Fitting a nanobody to a phosphotransfer domain

The surface covered by this nanobody was almost entirely helical. It belonged to a histidine-containing phosphotransfer domain-containing protein from Colwelliaceae, and it offered an acidic patch, a largely hydrophobic stretch, and a segment of small residues: glycine, alanine and serine.

The target sequence: MSVETEQASHYLDLELLQGYLDSLGKAIVEQMFSLYSQQVEIYLHDIERAQVNDSLADWQEHCHKMKGAAASVGMCKLHGQLKLLEKTAASQQQKAVLLTELKLANGQAMLAFKDWLASH

The starting nanobody: DVQLVESGGGLVQPGGSLRLSCAASGFTDRIPLESWFRQAPGKEREFIGAIAIASGMTYYADSEKGRFTISRDNSKNTLYLQMNSLRPEDTAVYYCAAIARKSPNSRVTPKYWGQGTLVTVSS

Here is the predicted structure of the unmutated complex.
Amino acid sequence: MSVETEQASHYLDLELLQGYLDSLGKAIVEQMFSLYSQQVEIYLHDIERAQVNDSLADWQEHCHKMKGAAASVGMCKLHGQLKLLEKTAASQQQKAVLLTELKLANGQAMLAFKDWLASH
Amino acid sequence: DVQLVESGGGLVQPGGSLRLSCAASGFTDRIPLESWFRQAPGKEREFIGAIAIASGMTYYADSEKGRFTISRDNSKNTLYLQMNSLRPEDTAVYYCAAIARKSPNSRVTPKYWGQGTLVTVSS
Repeated sequence: MSVETEQASHYLDLELLQGYLDSLGKAIVEQMFSLYSQQVEIYLHDIERAQVNDSLADWQEHCHKMKGAAASVGMCKLHGQLKLLEKTAASQQQKAVLLTELKLANGQAMLAFKDWLASH
Repeated sequence: DVQLVESGGGLVQPGGSLRLSCAASGFTDRIPLESWFRQAPGKEREFIGAIAIASGMTYYADSEKGRFTISRDNSKNTLYLQMNSLRPEDTAVYYCAAIARKSPNSRVTPKYWGQGTLVTVSS
């Protein structure tokens, strides 16, 4: 197993994505990534608003939406992080730190997906 | 094991509308994506579009011109295809499919098909 493949499997559910490639082809998988890239900015903005407003209900709702989107495109590490964030007991101030970490994690997942897609 | 049953096909006039349904049952919690395909007489099976069950996001073949809309009622485990402005070239058997992840213990990605429902667009 190459170092590149091992890094990709940290961020991506490769069995899911291979299933998509085999069944739907690369053009549709590219569409899936493109739409995720557009939509995730809205999710992160809404999560940030929930943190600023100290709204537990909005925080949970928007983390849940982003969690579903991450799962749908096979971003398994990000999905696991969002599962924990959705149910966190963290304070408003702690959530600001968690949000900064979430933004970094999303960037890592998107880079991994882009690199995987280019090599397939 | 996943079972898919299509319904709603029939004869419709050009310009008409039709809604197809696909009821899913079995181990559907392992299915990330459901999709519609069609096969016209003498042609290969053609992808129409798909919906991701976890997010509700939809994806369509580039050739799709926006006449068809995919949706899902998760409470009924039912996938829909709304078809508007139908044309004679839309005449085909329409299939739903459930697209599973590739199992580590399998060489083949599981893909589950319904039996199909015939749509005929004719005067």

Residues are numbered sequentially along each chain, without an antibody numbering scheme. All structures and binding changes described here were computed, not measured.

In the starting model, the nanobody's CDR1 lay against target Leu16 and Tyr20, and its framework Phe47 rested on target Leu24 and Ile28. CDR2 spanned the target from Gln31, Met32 and Leu35 to Gly68 and Ser72, while CDR3 ran along the stretch from Asp13 to Ser23. Each candidate was made from the working design, meaning the best variant up to that point, and compared with it.

The first candidate, T109N, was predicted to be harmful. In CDR3, Thr109 had touched target Gly19 and hydrogen-bonded to Asp22. Asparagine lay against target Glu15 and Leu16 instead. Binder Ile99 picked up Gly19, but binder Arg101 lost its salt bridge to target Asp13, and the missing polar contacts may explain the cost.

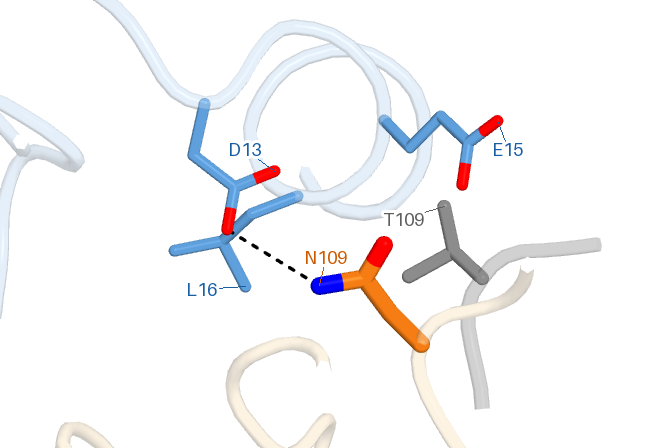
T109N near target Asp13, Glu15 and Leu16, with the old binder laid onto the new pose, the old side chain gray, the new one orange and target residues blue. Dashes in these pictures mark polar contacts in a single prediction; the discussion ignores those that don't recur across predictions.

With S55M, predicted affinity fell sharply. Ser55 in CDR2 had hydrogen-bonded to target Ser72 through both backbone and side chain. Methionine, which has no hydroxyl, gave up those bonds and leaned on target Gly68 and Ala69, apparently a poor exchange.

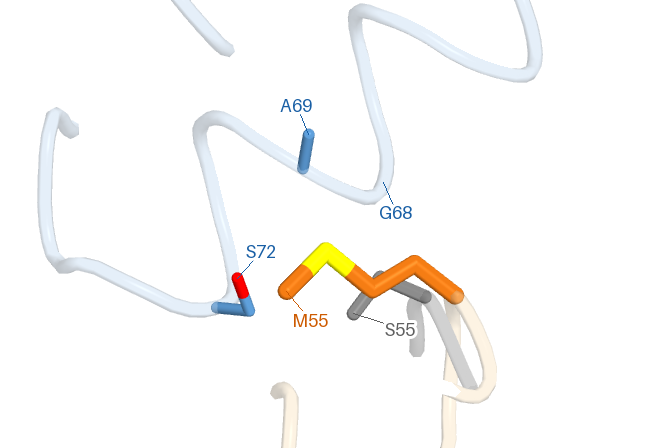
S55M with target Gly68, Ala69 and Ser72.

T58S+Y59T left the modelled interaction about as strong as before and was not kept. In CDR2, position 58 only grazed target Gln31 and Leu35 with either side chain. Tyr59 had covered target Gln31, Met32 and Leu35, and the smaller threonine traded Leu35 for Ile28, while binder Met57 reached target Tyr36. These gains and losses may have balanced.

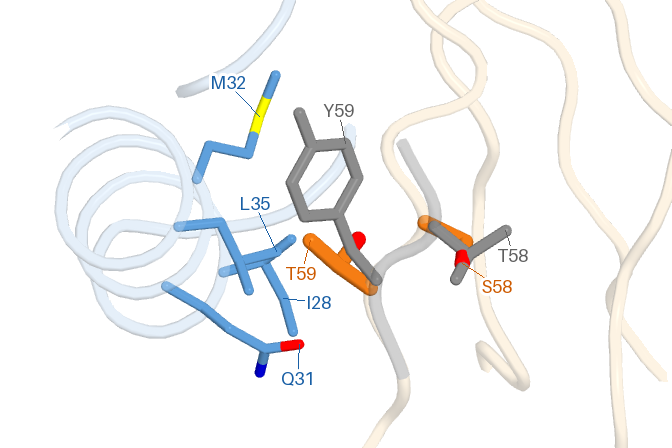
T58S+Y59T with target Ile28, Gln31, Met32 and Leu35.

M57F was favored by the calculation and entered the working design. Met57 in CDR2 had rested on target Leu35. Phenylalanine held that contact and extended to Gln39, Tyr43 and Ala69. Its broad, rigid ring probably filled the space between these helical segments better than a flexible methionine could.

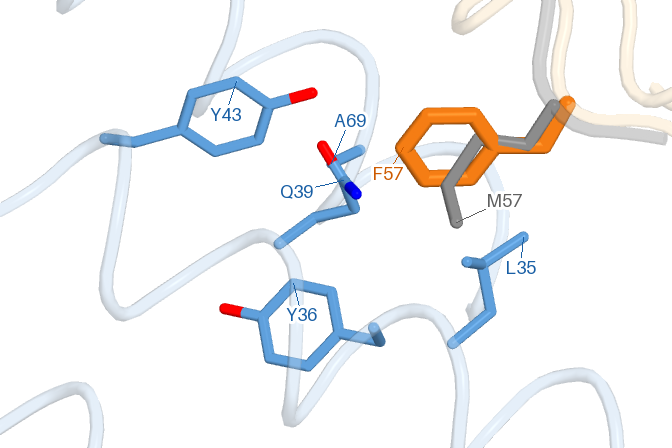
M57F with target Leu35, Tyr36, Gln39, Tyr43 and Ala69.

P32I+A52R was strongly disfavored by the calculation. Pro32 in CDR1 had sat against target Leu16, and Ala52 in CDR2 had just brushed target Ser72. The edited nanobody could not be placed reliably, so its contacts were unknown. Removing proline's constraint on the loop or introducing a bulky charged residue could each have been responsible.

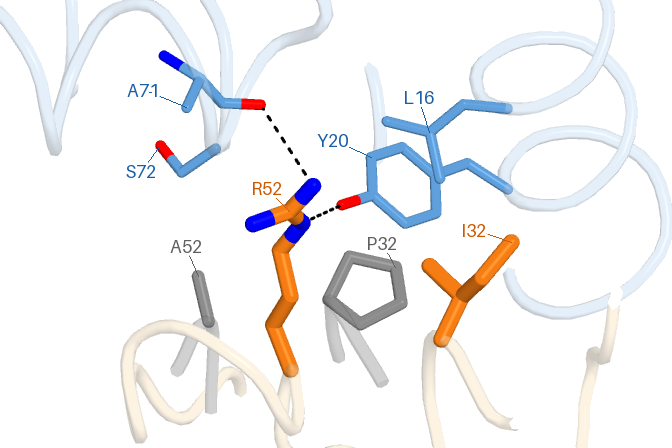
P32I+A52R with target Leu16, Tyr20, Ala71 and Ser72.

Predicted affinity rose with T109V, which was carried forward. In the working design's model, binder Thr109 now made only glancing contact with target Glu15 and Leu16, whereas valine settled against both. Valine has threonine's shape with a methyl in place of the hydroxyl, which likely suited the leucine and the nonpolar stem of the glutamate.

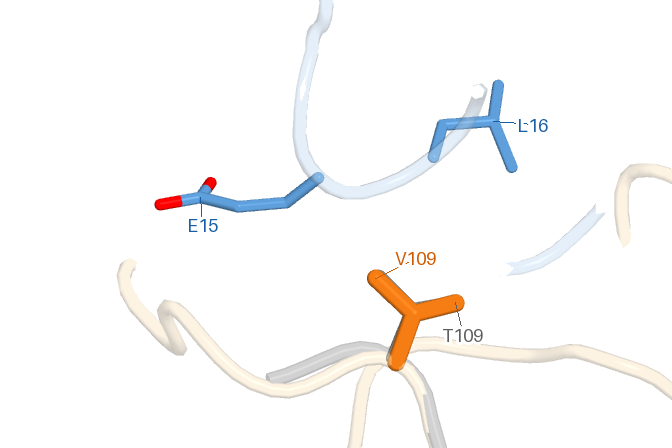
T109V with target Glu15 and Leu16.

S55H+R101H made the modelled interaction much weaker. Binder His55 contacted target Gly68 and Ala69 in place of the hydrogen bonds to Ser72. In CDR3, Arg101 had formed salt bridges with target Asp13 and Glu15, while the shorter, mostly neutral histidine only skimmed Asp13, Leu16 and Ala71. Binder Val109 and Lys111 also lost their packing against target Leu16 and Ser23, respectively. Both edits removed polar contacts, and their shares of the cost could not be separated.

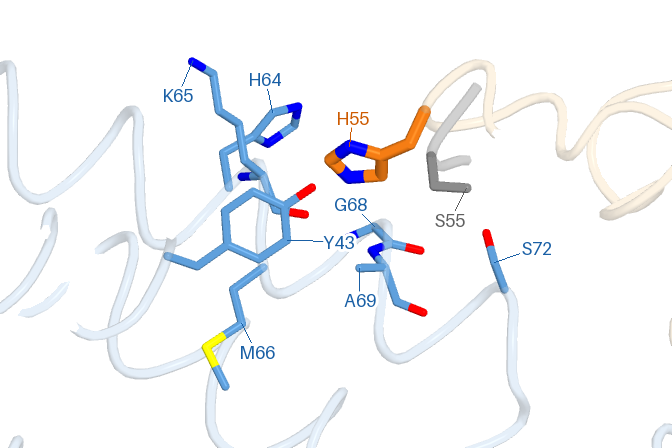
S55H with target Tyr43, His64, Lys65, Met66, Gly68, Ala69 and Ser72.

The next candidate, S55M+Y59T, was predicted to be very harmful. The nanobody shifted on the target. Its Met55 lay among target Met32, Leu35, Tyr36, Ser72 and Val73, with a backbone hydrogen bond to Gln39 replacing the bonds to Ser72. Binder Thr59 touched only Ile28, and Phe57 left Gln39 for Ile28 and the tyrosine's former partners, Gln31 and Met32. In CDR3, Ile99 lost target Tyr20 and Arg101 lost its bridge to Glu15. Extensive new packing around the methionine evidently did not compensate.

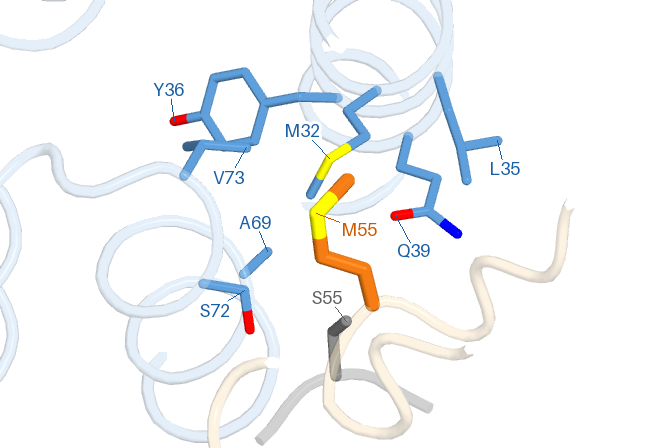
S55M with target Met32, Leu35, Tyr36, Gln39, Ala69, Ser72 and Val73.

S55R+K111V brought a large fall in predicted affinity. Binder Arg55 lay along target Lys65, Gly68 and Ala69 without bonding to Ser72. In CDR3, Lys111 had hydrogen-bonded to target Ser23, which valine scarcely reached. New contacts from binder Leu33 to target Met32 and from binder Ile99 to target Leu24 did not rescue the pair.

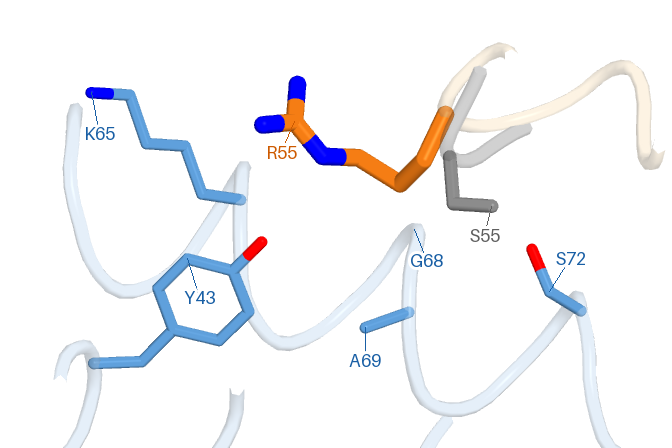
S55R with target Tyr43, Lys65, Gly68, Ala69 and Ser72.

The calculation disfavored R107D. Arg107 in CDR3 had formed a salt bridge with target Glu15, and aspartate found no lasting partner. Binder Arg101 also lost its bridge to Glu15, and Val109 slipped off target Leu16. A negative charge near the acidic patch plausibly pushed the loop away.

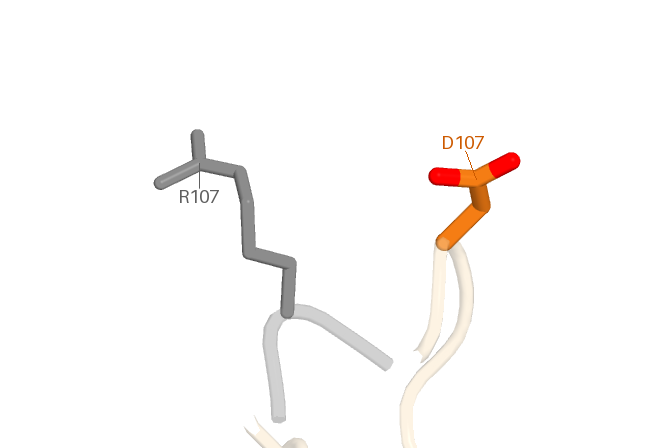
R107D, with the old binder laid onto the new pose and no target residue close enough to draw.

R107P was predicted to be harmless, though it brought no gain and was not adopted. Proline gave up the same salt bridge and made only faint contact with target Glu15. That bridge therefore seemed dispensable, suggesting that aspartate's penalty came more from adding a negative charge than from removing arginine.

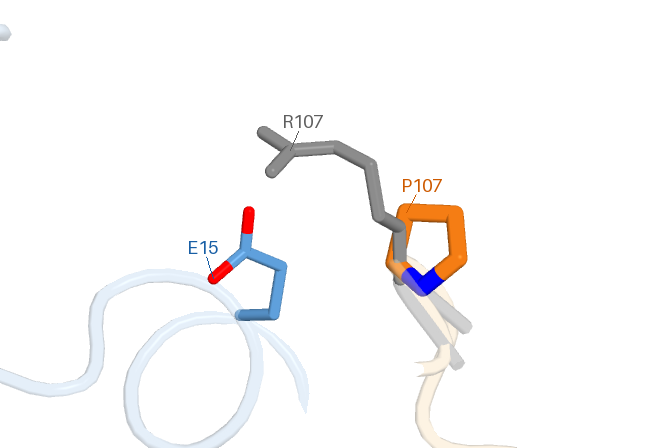
R107P with target Glu15.

With V109I, predicted affinity held steady, and valine stayed. Isoleucine sat against target Glu15 and Leu16 just as valine had. Either branched hydrophobic side chain appeared to satisfy this spot, and the extra carbon found no new partner.

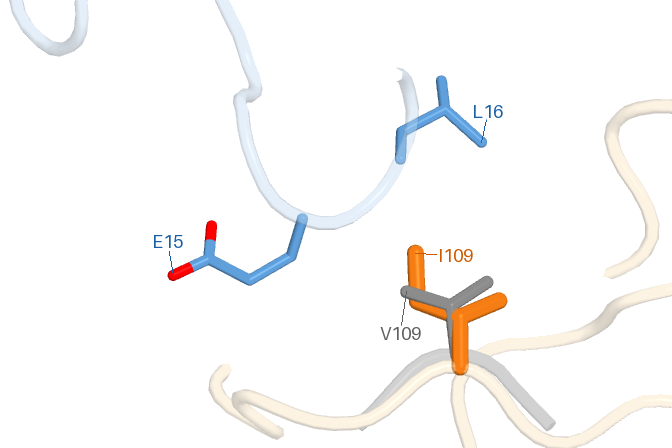
V109I with target Glu15 and Leu16.

The modelled interaction became far weaker with Y59Q. Binder Tyr59 had lain against target Gln31 and Met32, and glutamine kept both while adding Ile28, so the contacts alone did not explain the result. One possibility is that a flexible, polar amide was costly to bury on this largely hydrophobic patch, where compact threonine had been tolerated in T58S+Y59T.

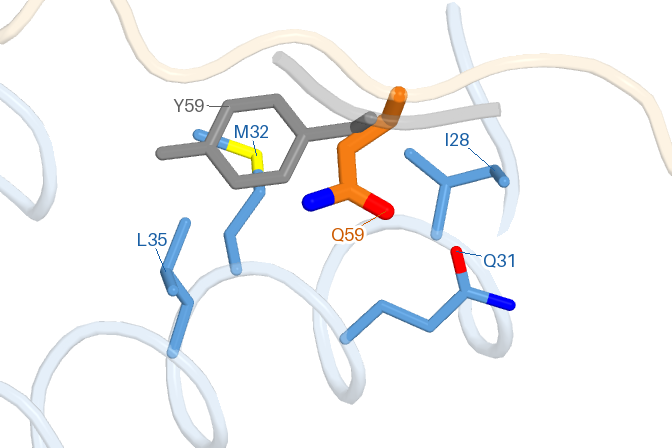
Y59Q with target Ile28, Gln31, Met32 and Leu35.

L33V+Y59I lowered predicted affinity. Shortening Leu33 in CDR1 preserved its contact with target Tyr20 but lost Leu24, while binder Ile59 added target Ile28 and Leu35 to Gln31 and Met32. Binder Pro32, Ser55 and Phe57 gained contacts too, but Phe47 came off target Leu24 and Lys111 lost its hydrogen bond to Ser23. Uncovering Leu24 may have mattered, although neither edit was tested alone.

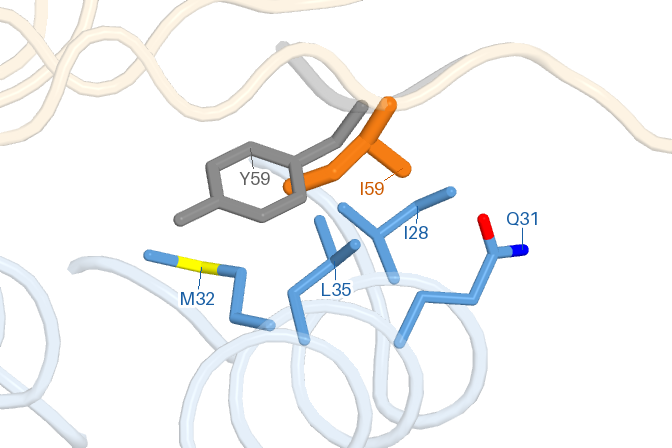
Y59I with target Ile28, Gln31, Met32 and Leu35.

On its own, S55R was heavily disfavored by the calculation. Arginine again exchanged the hydrogen bonds to target Ser72 for contact with Lys65, Gly68 and Ala69, and binder Leu33 again reached target Met32. This edit was thus enough for a large loss without K111V. Repulsion from Lys65 may have contributed, but the feature shared with methionine and histidine was a larger side chain and no bonding to Ser72.

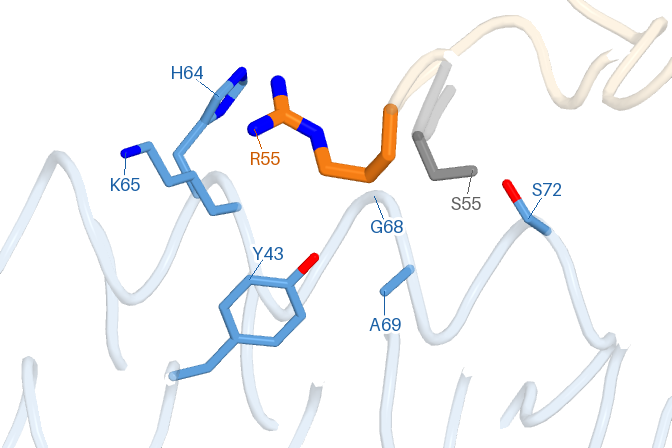
S55R with target Tyr43, His64, Lys65, Gly68, Ala69 and Ser72.

D29S+P110Q was predicted to be helpful, and both edits joined the working design. Neither position 29 in CDR1 nor position 110 in CDR3 held a stable target contact before or after. Elsewhere, binder Leu33 gained target Met32, and binder Ile99 gained Gly19 and Leu24. The effect was probably indirect, perhaps through the way the loops settled, and could not be assigned to either edit.

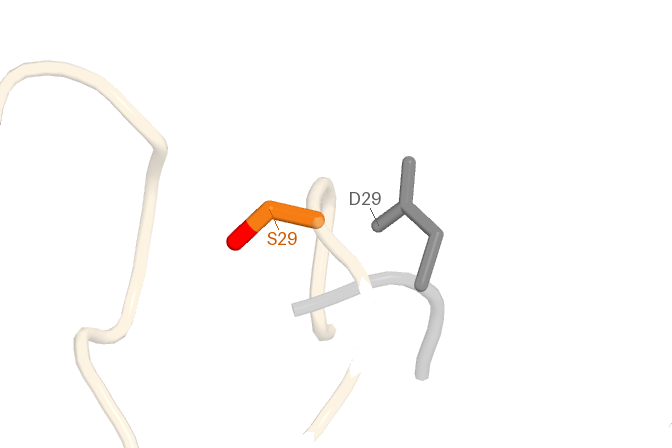
D29S, with no target residue close enough to draw.

K111H made little difference to predicted affinity and was left out. Binder Lys111 had both touched and hydrogen-bonded to target Ser23. Histidine lay against Ser23 and Gly19 without that bond, and binder Ile99 lost target Leu24. The hydrogen bond appeared to be replaceable, at least when the side chain stayed in contact.

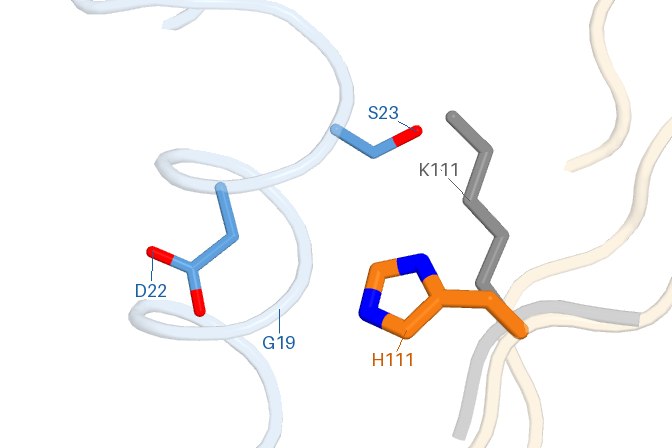
K111H with target Gly19, Asp22 and Ser23.

The best design of the series carried D29S+M57F+T109V+P110Q. The calculation favored it over the start by a wide margin, and its interface was predicted with confidence.

Its sequence: DVQLVESGGGLVQPGGSLRLSCAASGFTSRIPLESWFRQAPGKEREFIGAIAIASGFTYYADSEKGRFTISRDNSKNTLYLQMNSLRPEDTAVYYCAAIARKSPNSRVVQKYWGQGTLVTVSS

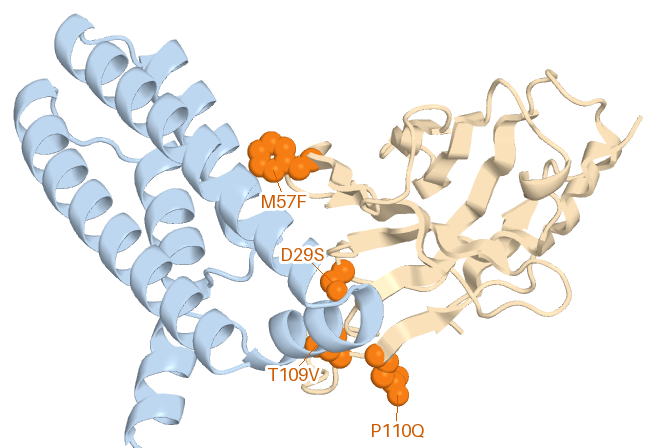
The whole final complex, with the target pale blue, the binder pale orange and the side chains that differ from the start as orange spheres.

Against this target, the predictions favored a small hydrogen-bonding anchor alongside broad hydrophobic coverage. The anchor was binder Ser55, bonded to target Ser72. Nearby, phenylalanine was preferred to methionine at binder position 57, where it spanned target Leu35, Gln39 and Ala69. Tyrosine at 59 suited target Gln31, Met32 and Leu35, although threonine was tolerated in one pairing. Binder Leu33, Phe47 and Ile99 together covered the patch around target Leu24.

At the acidic end, the predictions favored valine or isoleucine at binder position 109, against target Glu15 and Leu16. The best model also kept Arg101 paired with target Asp13, and either lysine or histidine at 111 served against target Ser23. Serine at 29 and glutamine at 110 were favored as a pair, without steady contacts of their own. The choices to avoid in the binder, by these predictions, were a bulky residue at 55, glutamine at 59, asparagine at 109, aspartate at 107, and the combinations P32I+A52R and L33V+Y59I.